Side-chain substitutions in a nanobody designed against a DUF721 protein

The target was a DUF721 domain-containing protein from the Parcubacteria group.

Target sequence: MFNDIQSIFLKTIKRSGLGKRVEEAQVLESFNKVIDQLLPGDLRDKVRPMYFNQGSLAVASLSSFATDEIKAKESEIIKIINQELAGFVVKKFIYLT

Starting nanobody, numbered sequentially rather than by an antibody scheme: QVQLVESGGGLVQAGGSLRLSCAASGSIPSDNNHGWYRQAPGKERELVAAIFAGGPTYYADSVKGRFTISRDNAKNTVYLQMNSLKPEDTAVYYCNFREYESEGGPRTVTRYWGKGTPVTVSS

Computed backbone of the complex, before any changes:
Amino acid sequence: MFNDIQSIFLKTIKRSGLGKRVEEAQVLESFNKVIDQLLPGDLRDKVRPMYFNQGSLAVASLSSFATDEIKAKESEIIKIINQELAGFVVKKFIYLT
Amino acid sequence: QVQLVESGGGLVQAGGSLRLSCAASGSIPSDNNHGWYRQAPGKERELVAAIFAGGPTYYADSVKGRFTISRDNAKNTVYLQMNSLKPEDTAVYYCNFREYESEGGPRTVTRYWGKGTPVTVSS
């Protein structure tokens, strides 16, 4: 049986737009933890998640080499993030500059 | 406050198996990421396998299907089961543990490393 109180709380979050901000924060945090583990230290500090909207995660990079590393691992990173969030939340990355 | 001790390394013939253990002393939060890395002579340290707080795993392409990472939270221990070992797997293997601070301020990560356990795979 579903928890009626929990269900009401989740619906309230979605209606207020607060759930969109919470979801964005969770996506950005998950991306940072995944990159911290998966990338060498000199590359992970050159990459920053900027925003998340409607399945797209915008990623900024200070290095074309760091960008290439993220692109090479994009599907694995998305899989890990979505498994941690228990949903099909991130669909693709948008690479800024 | 957290100390990591790797064990289970040694000399093994190609095709053999080893199980590495990474035991942690002290209190480890359950919401953590663990990794196994290796460093062969003259090469940079590389990530071999990782297990994330929610259970997802990652494997380097060179070890997929042969290595398995697992975690026993009751024993504060992370394992790397290494099967079908090749001479190219010869390296010092290190475990690490990442602790994230999420209270109040900017995100802070503390990375703990073990001293390493050598693995030699002979042909």

Nothing here was measured; every structure and every outcome is a computed prediction.

The first variant changed A to N at position 53, in the binder's CDR2 loop, where alanine only grazed target E84. Its predicted grip neither tightened nor loosened, so the starting design remained the reference, the best design so far. N53 stayed just as marginal to the interface, which may explain the result, and a new hydrogen bond from binder N96 to target Q37 brought no evident benefit.

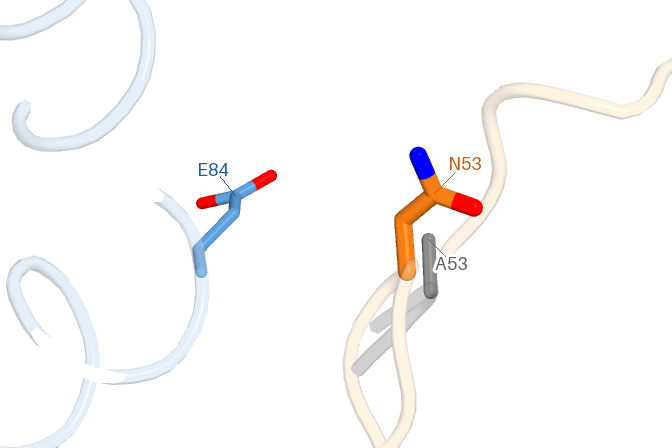
A to N at position 53 beside target E84, with the old side chain gray, the new one orange and the target residue blue. In every panel, a dashed line is a polar contact in that particular model; the description keeps to bonds found in a majority of the models.

The next variant combined H to D at position 34 in CDR1 with R to T at position 107 in CDR3. H34 had brushed target Q37, and R107 had brushed target N32 and K33. With both introduced, the predicted verdict for binding was impairment, and they were dropped. The variant could not be placed reliably on the target, and such faint original contacts do not explain the loss.

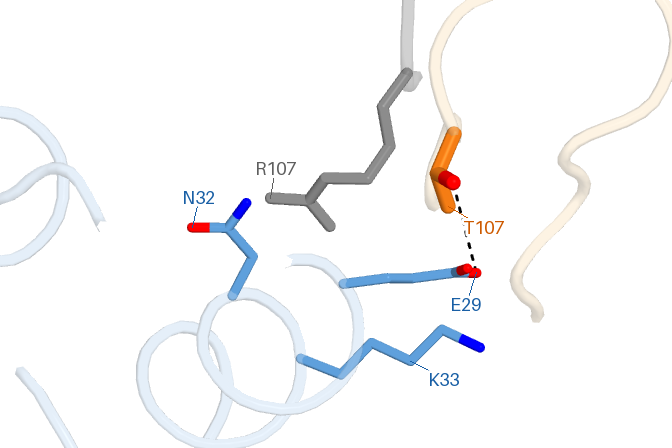
R to T at position 107, with target E29, N32 and K33.

In CDR3, Y to N at position 100 came with R to V at position 111. Y100 had rested against target K33 and hydrogen-bonded to target D36, while R111 formed a salt bridge with D36 near the like-charged target R44. When these substitutions were made, predicted binding went down sharply, and the reference stood. No dependable complex emerged. Removing partners of the acidic D36 is a plausible cause, though the two effects cannot be separated.

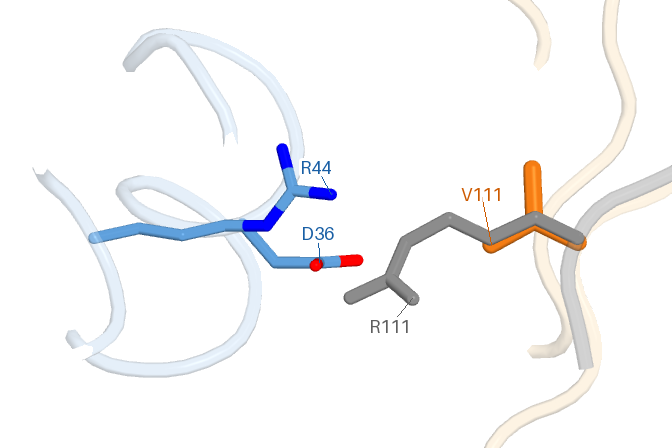
R to V at position 111, overlaid on the reference pose, with target D36 and R44.

Another variant changed F to Y at position 52 in CDR2, where the ring lay against target V34, Q37, L38 and I80. Its predicted affinity sank far below the reference, and it was discarded. Its binding geometry was uncertain, but tyrosine adds only a hydroxyl, so this largely hydrophobic patch probably lacked either the room or a hydrogen-bonding partner for that group.

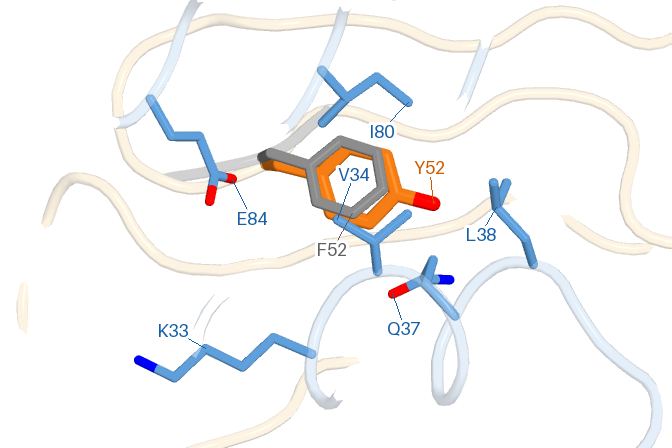
F to Y at position 52, overlaid on the reference pose, with target V34, Q37, L38 and I80.

F to D at position 52 was then paired with N to M at position 96 in CDR3. F52 occupied the patch just described, and N96 lightly touched target Q37. As for this pair, the binder ended up binding far worse in the prediction, with no clear placement, and neither was kept. Burying a carboxylate among nonpolar side chains is usually costly, although the methionine may also have contributed.

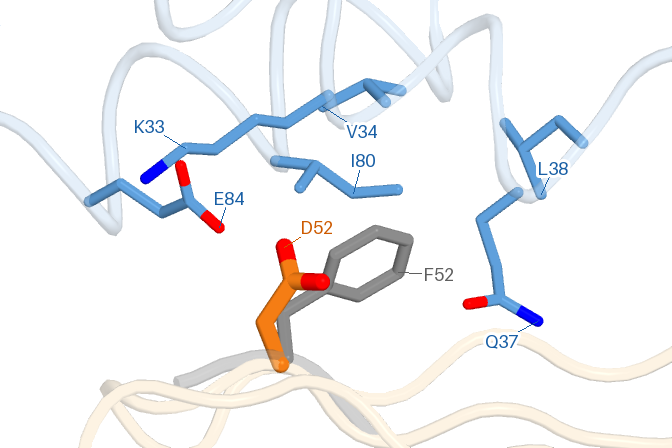
F to D at position 52, overlaid on the reference pose, with target V34, Q37, L38 and I80.

Next came G to A at position 54, a CDR2 residue with no consistent target contact. The variant behaved as an improved binder in the model and became the reference. A54 sat against target E84 and hydrogen-bonded to it through the backbone. The methyl group probably supplied some contact surface, and since alanine is less flexible than glycine, it may also have steadied the loop.

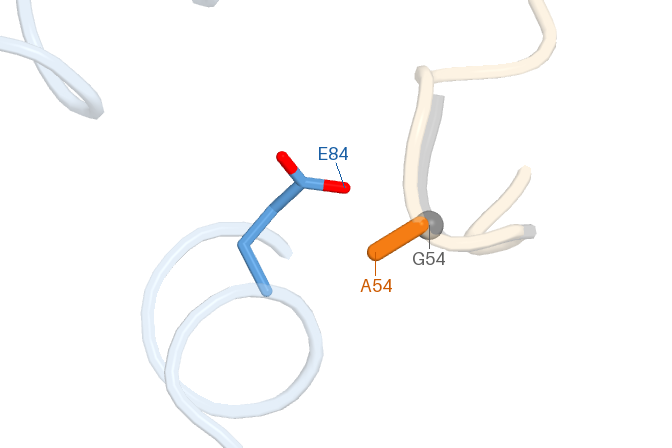
G to A at position 54, with target E84.

With A54 in place, F to Y at position 52 was tried on the new reference, whose phenylalanine still met target V34, Q37, L38 and I80. The modelled grip loosened greatly, and F52 stayed. Again no trustworthy complex was obtained, suggesting that the nearby alanine had made the hydroxyl no easier to accommodate.

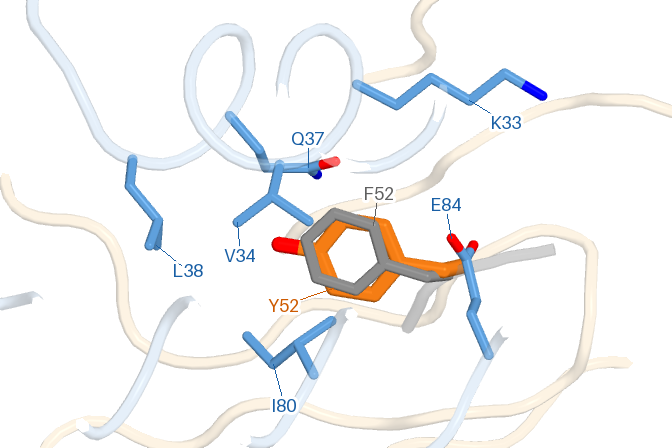
F to Y at position 52, with target V34, Q37, L38 and I80.

P was the next residue at that site: F to P at position 52 replaced the ring lying on the same target patch. The computed verdict for binding was severe impairment, and the reference was unchanged. The new contacts could not be established. Proline cannot reach as far as phenylalanine and constrains the backbone, so lost packing and a distorted loop are both plausible.

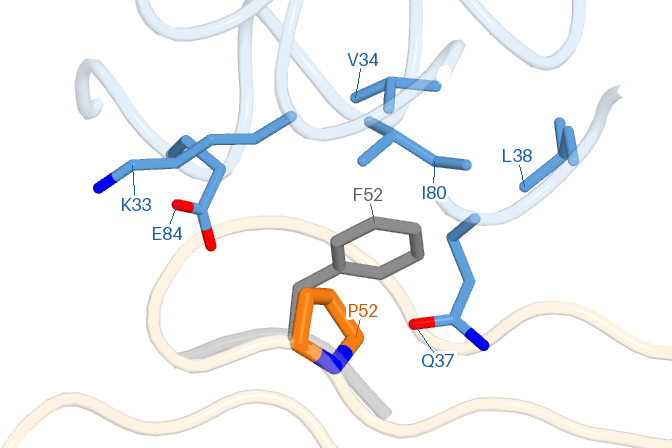
F to P at position 52, overlaid on the reference pose, with target V34, Q37, L38 and I80.

Farther along CDR2, Y to R at position 58 replaced a ring that leaned on target L38 and E76. Predicted binding went down steeply, so Y58 was retained. The model settled on no reliable arrangement. Although arginine might seem a natural partner for the target's acidic E76, it probably could not replace the aromatic packing against L38.

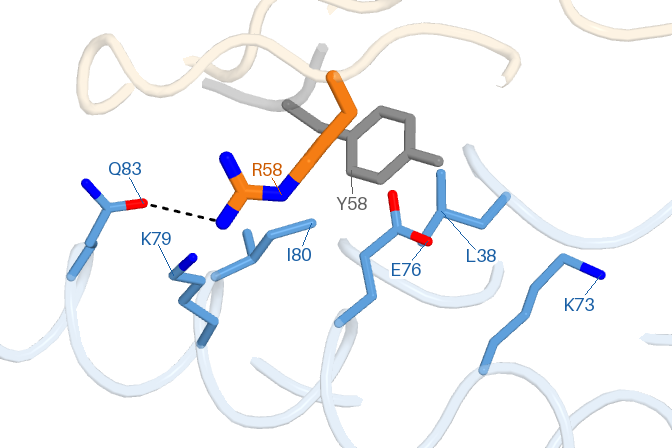
Y to R at position 58, with target L38, K73, E76, K79 and I80.

The following variant joined N to T at position 33 in CDR1 with R to L at position 98 in CDR3. Binder N33 had skimmed target K33 and Q37. R98 had packed against target D36 and Q37, forming a salt bridge with D36 and a hydrogen bond to its backbone, despite the nearby target R44. Predicted affinity fell far below the reference, and the pair was dropped. No bound position was well defined. Leucine cannot make arginine's polar interactions, which makes position 98 the likelier cause, but it was not tested alone.

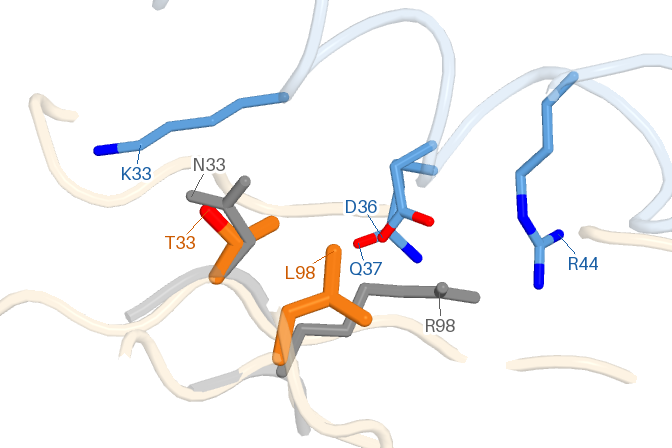
R to L at position 98 and N to T at position 33, overlaid on the reference pose, with target K33, D36, Q37 and R44.

N to T at position 96 altered a residue that, in the current reference, hydrogen-bonded to target Q37. The binder ended up with much weaker predicted binding, and N96 was kept. The complex was too uncertain to read, but the shorter, branched threonine may have been unable to reach the target glutamine as the amide had.

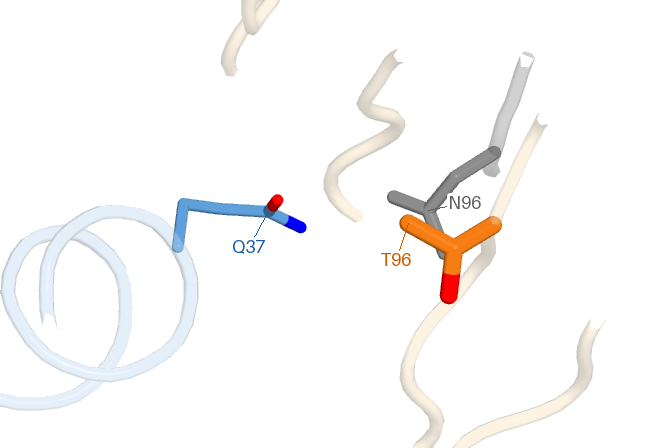
N to T at position 96, with target Q37.

Back in CDR2, T to N at position 57 changed a residue with only glancing contact to target E76 and I80. The variant behaved as a badly compromised binder in the model and was set aside. It had no dependable placement, and the old contacts do not account for so large an effect. Threonine may have helped to hold the local backbone in shape.

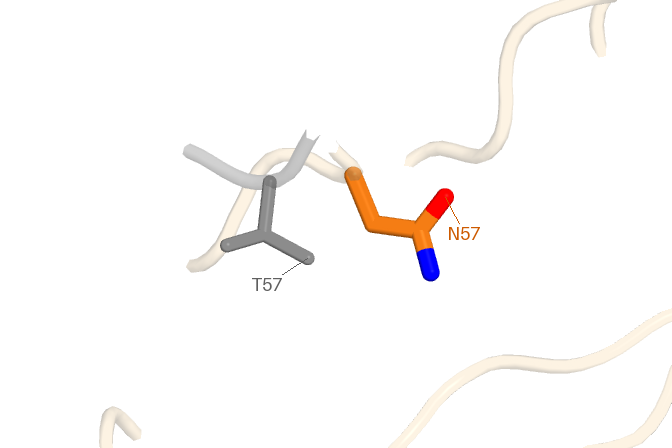
T to N at position 57, with no target residue close enough to be drawn.

A to N at position 53 was next combined with Y to W at position 100. A53 lay at the fringe of target E84, while Y100 contacted target K33 and hydrogen-bonded to target D36. The predicted grip tightened, and both substitutions entered the reference. W100 packed against K33 and D36 without the hydrogen bond, N53 still only grazed E84, and binder F52 gained contact with E84. The broader tryptophan ring may have helped, since N53 alone had been neutral, but that test preceded A54, so the credit remains unassigned.

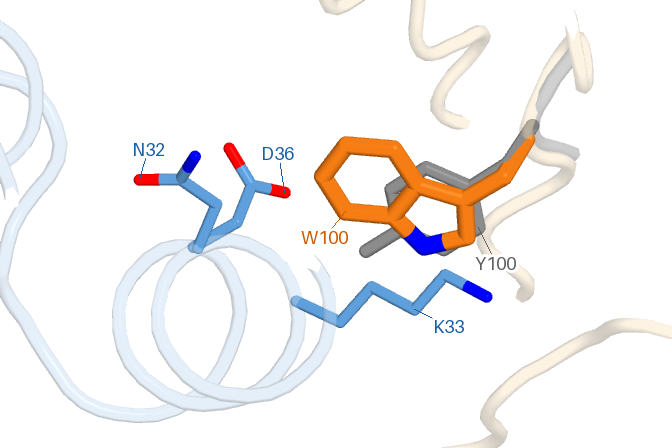
Y to W at position 100, with target N32, K33 and D36.

P to A at position 56 changed a CDR2 residue resting on target I80, Q83 and E84. The predicted verdict was improvement, and this variant became the reference. A56 preserved those contacts and added a backbone hydrogen bond to E84. Binder N53 and G55 also gained backbone hydrogen bonds to E84, and binder L47 now touched target Q37. Unlike proline, alanine has a backbone NH to donate, and it probably also let the loop settle around the target carboxylate.

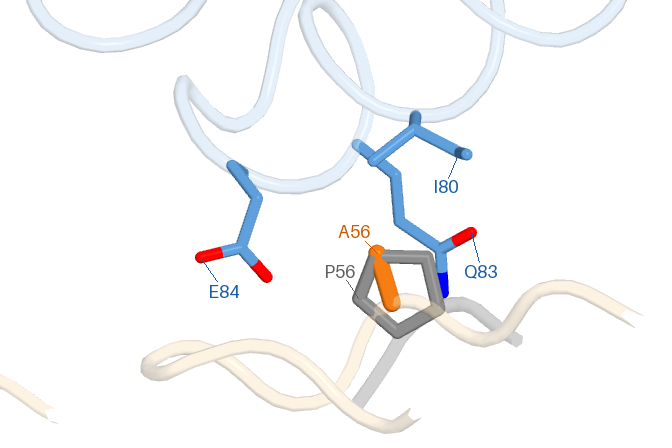
P to A at position 56, with target I80, Q83 and E84.

E to V at position 101 replaced a CDR3 residue that had no lasting contact with the target. Predicted binding stayed put, and so did the reference. Valine made no stable contact either, so the position probably lay too far outside the interface for its charge to matter.

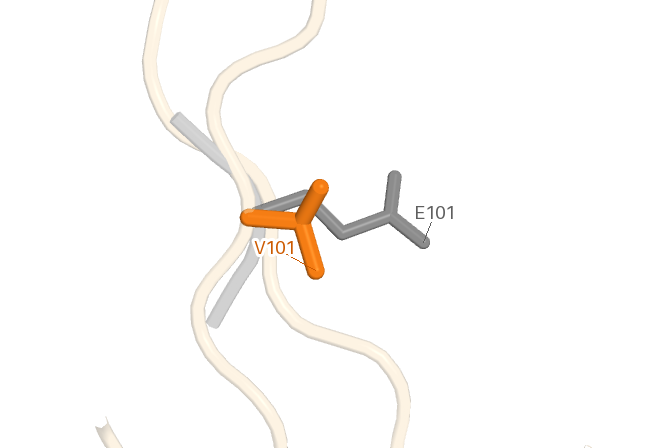
E to V at position 101, with no target residue close enough to be drawn.

A to I at position 54 was paired with R to Y at position 98. A54 had packed against and hydrogen-bonded to target E84, and R98 had contacted target D36 and Q37, with a salt bridge to D36. The variant's expected affinity sank far below the reference, and it was not adopted. Its position on the target was unresolved. A lost salt bridge, crowding by isoleucine, or both could be responsible.

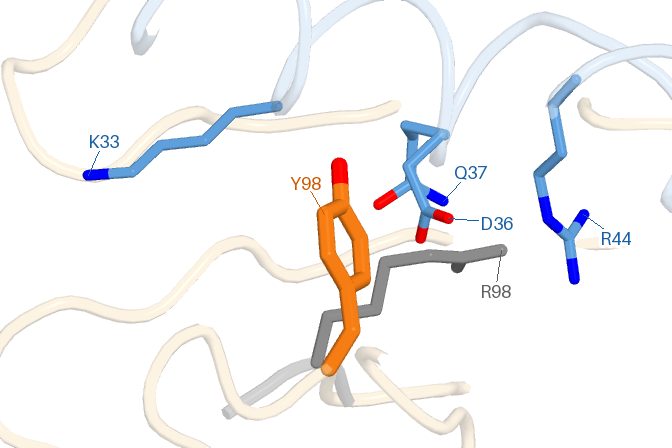
R to Y at position 98, overlaid on the reference pose, with target K33, D36, Q37 and R44.

The best design overall carried A to N at position 53, G to A at position 54, P to A at position 56 and Y to W at position 100. It was predicted to bind far better than the starting nanobody, with a confidently modelled interface.

Final sequence: QVQLVESGGGLVQAGGSLRLSCAASGSIPSDNNHGWYRQAPGKERELVAAIFNAGATYYADSVKGRFTISRDNAKNTVYLQMNSLKPEDTAVYYCNFREWESEGGPRTVTRYWGKGTPVTVSS

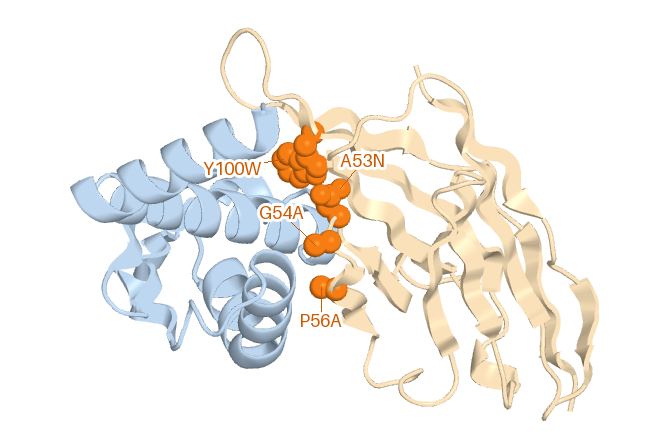
The whole final complex, with the target pale blue, the binder pale orange and the side chains that differ from the start as orange spheres.

The predictions favor a binder that covers the target's helical patch of V34, L38 and I80 with aromatic rings, specifically F52 and Y58. Between these, they favor a CDR2 loop that offers its backbone to target E84, with small alanines at positions 54 and 56. Target Q37 is best served by hydrogen bonds, supplied here by binder N96 and the unvaried framework residue Y37. Around target D36, the favored design keeps salt bridges from R98 and R111 and places a large aromatic at position 100, which also covers target K33.

The predictions argue against tyrosine or proline at binder position 52, arginine at 58, threonine at 96 and asparagine at 57, even though T57 hardly met the target. Aspartate at 52, isoleucine at 54, asparagine at 100 and the loss of R98 or R111 also appear best avoided, although each was seen only alongside another substitution.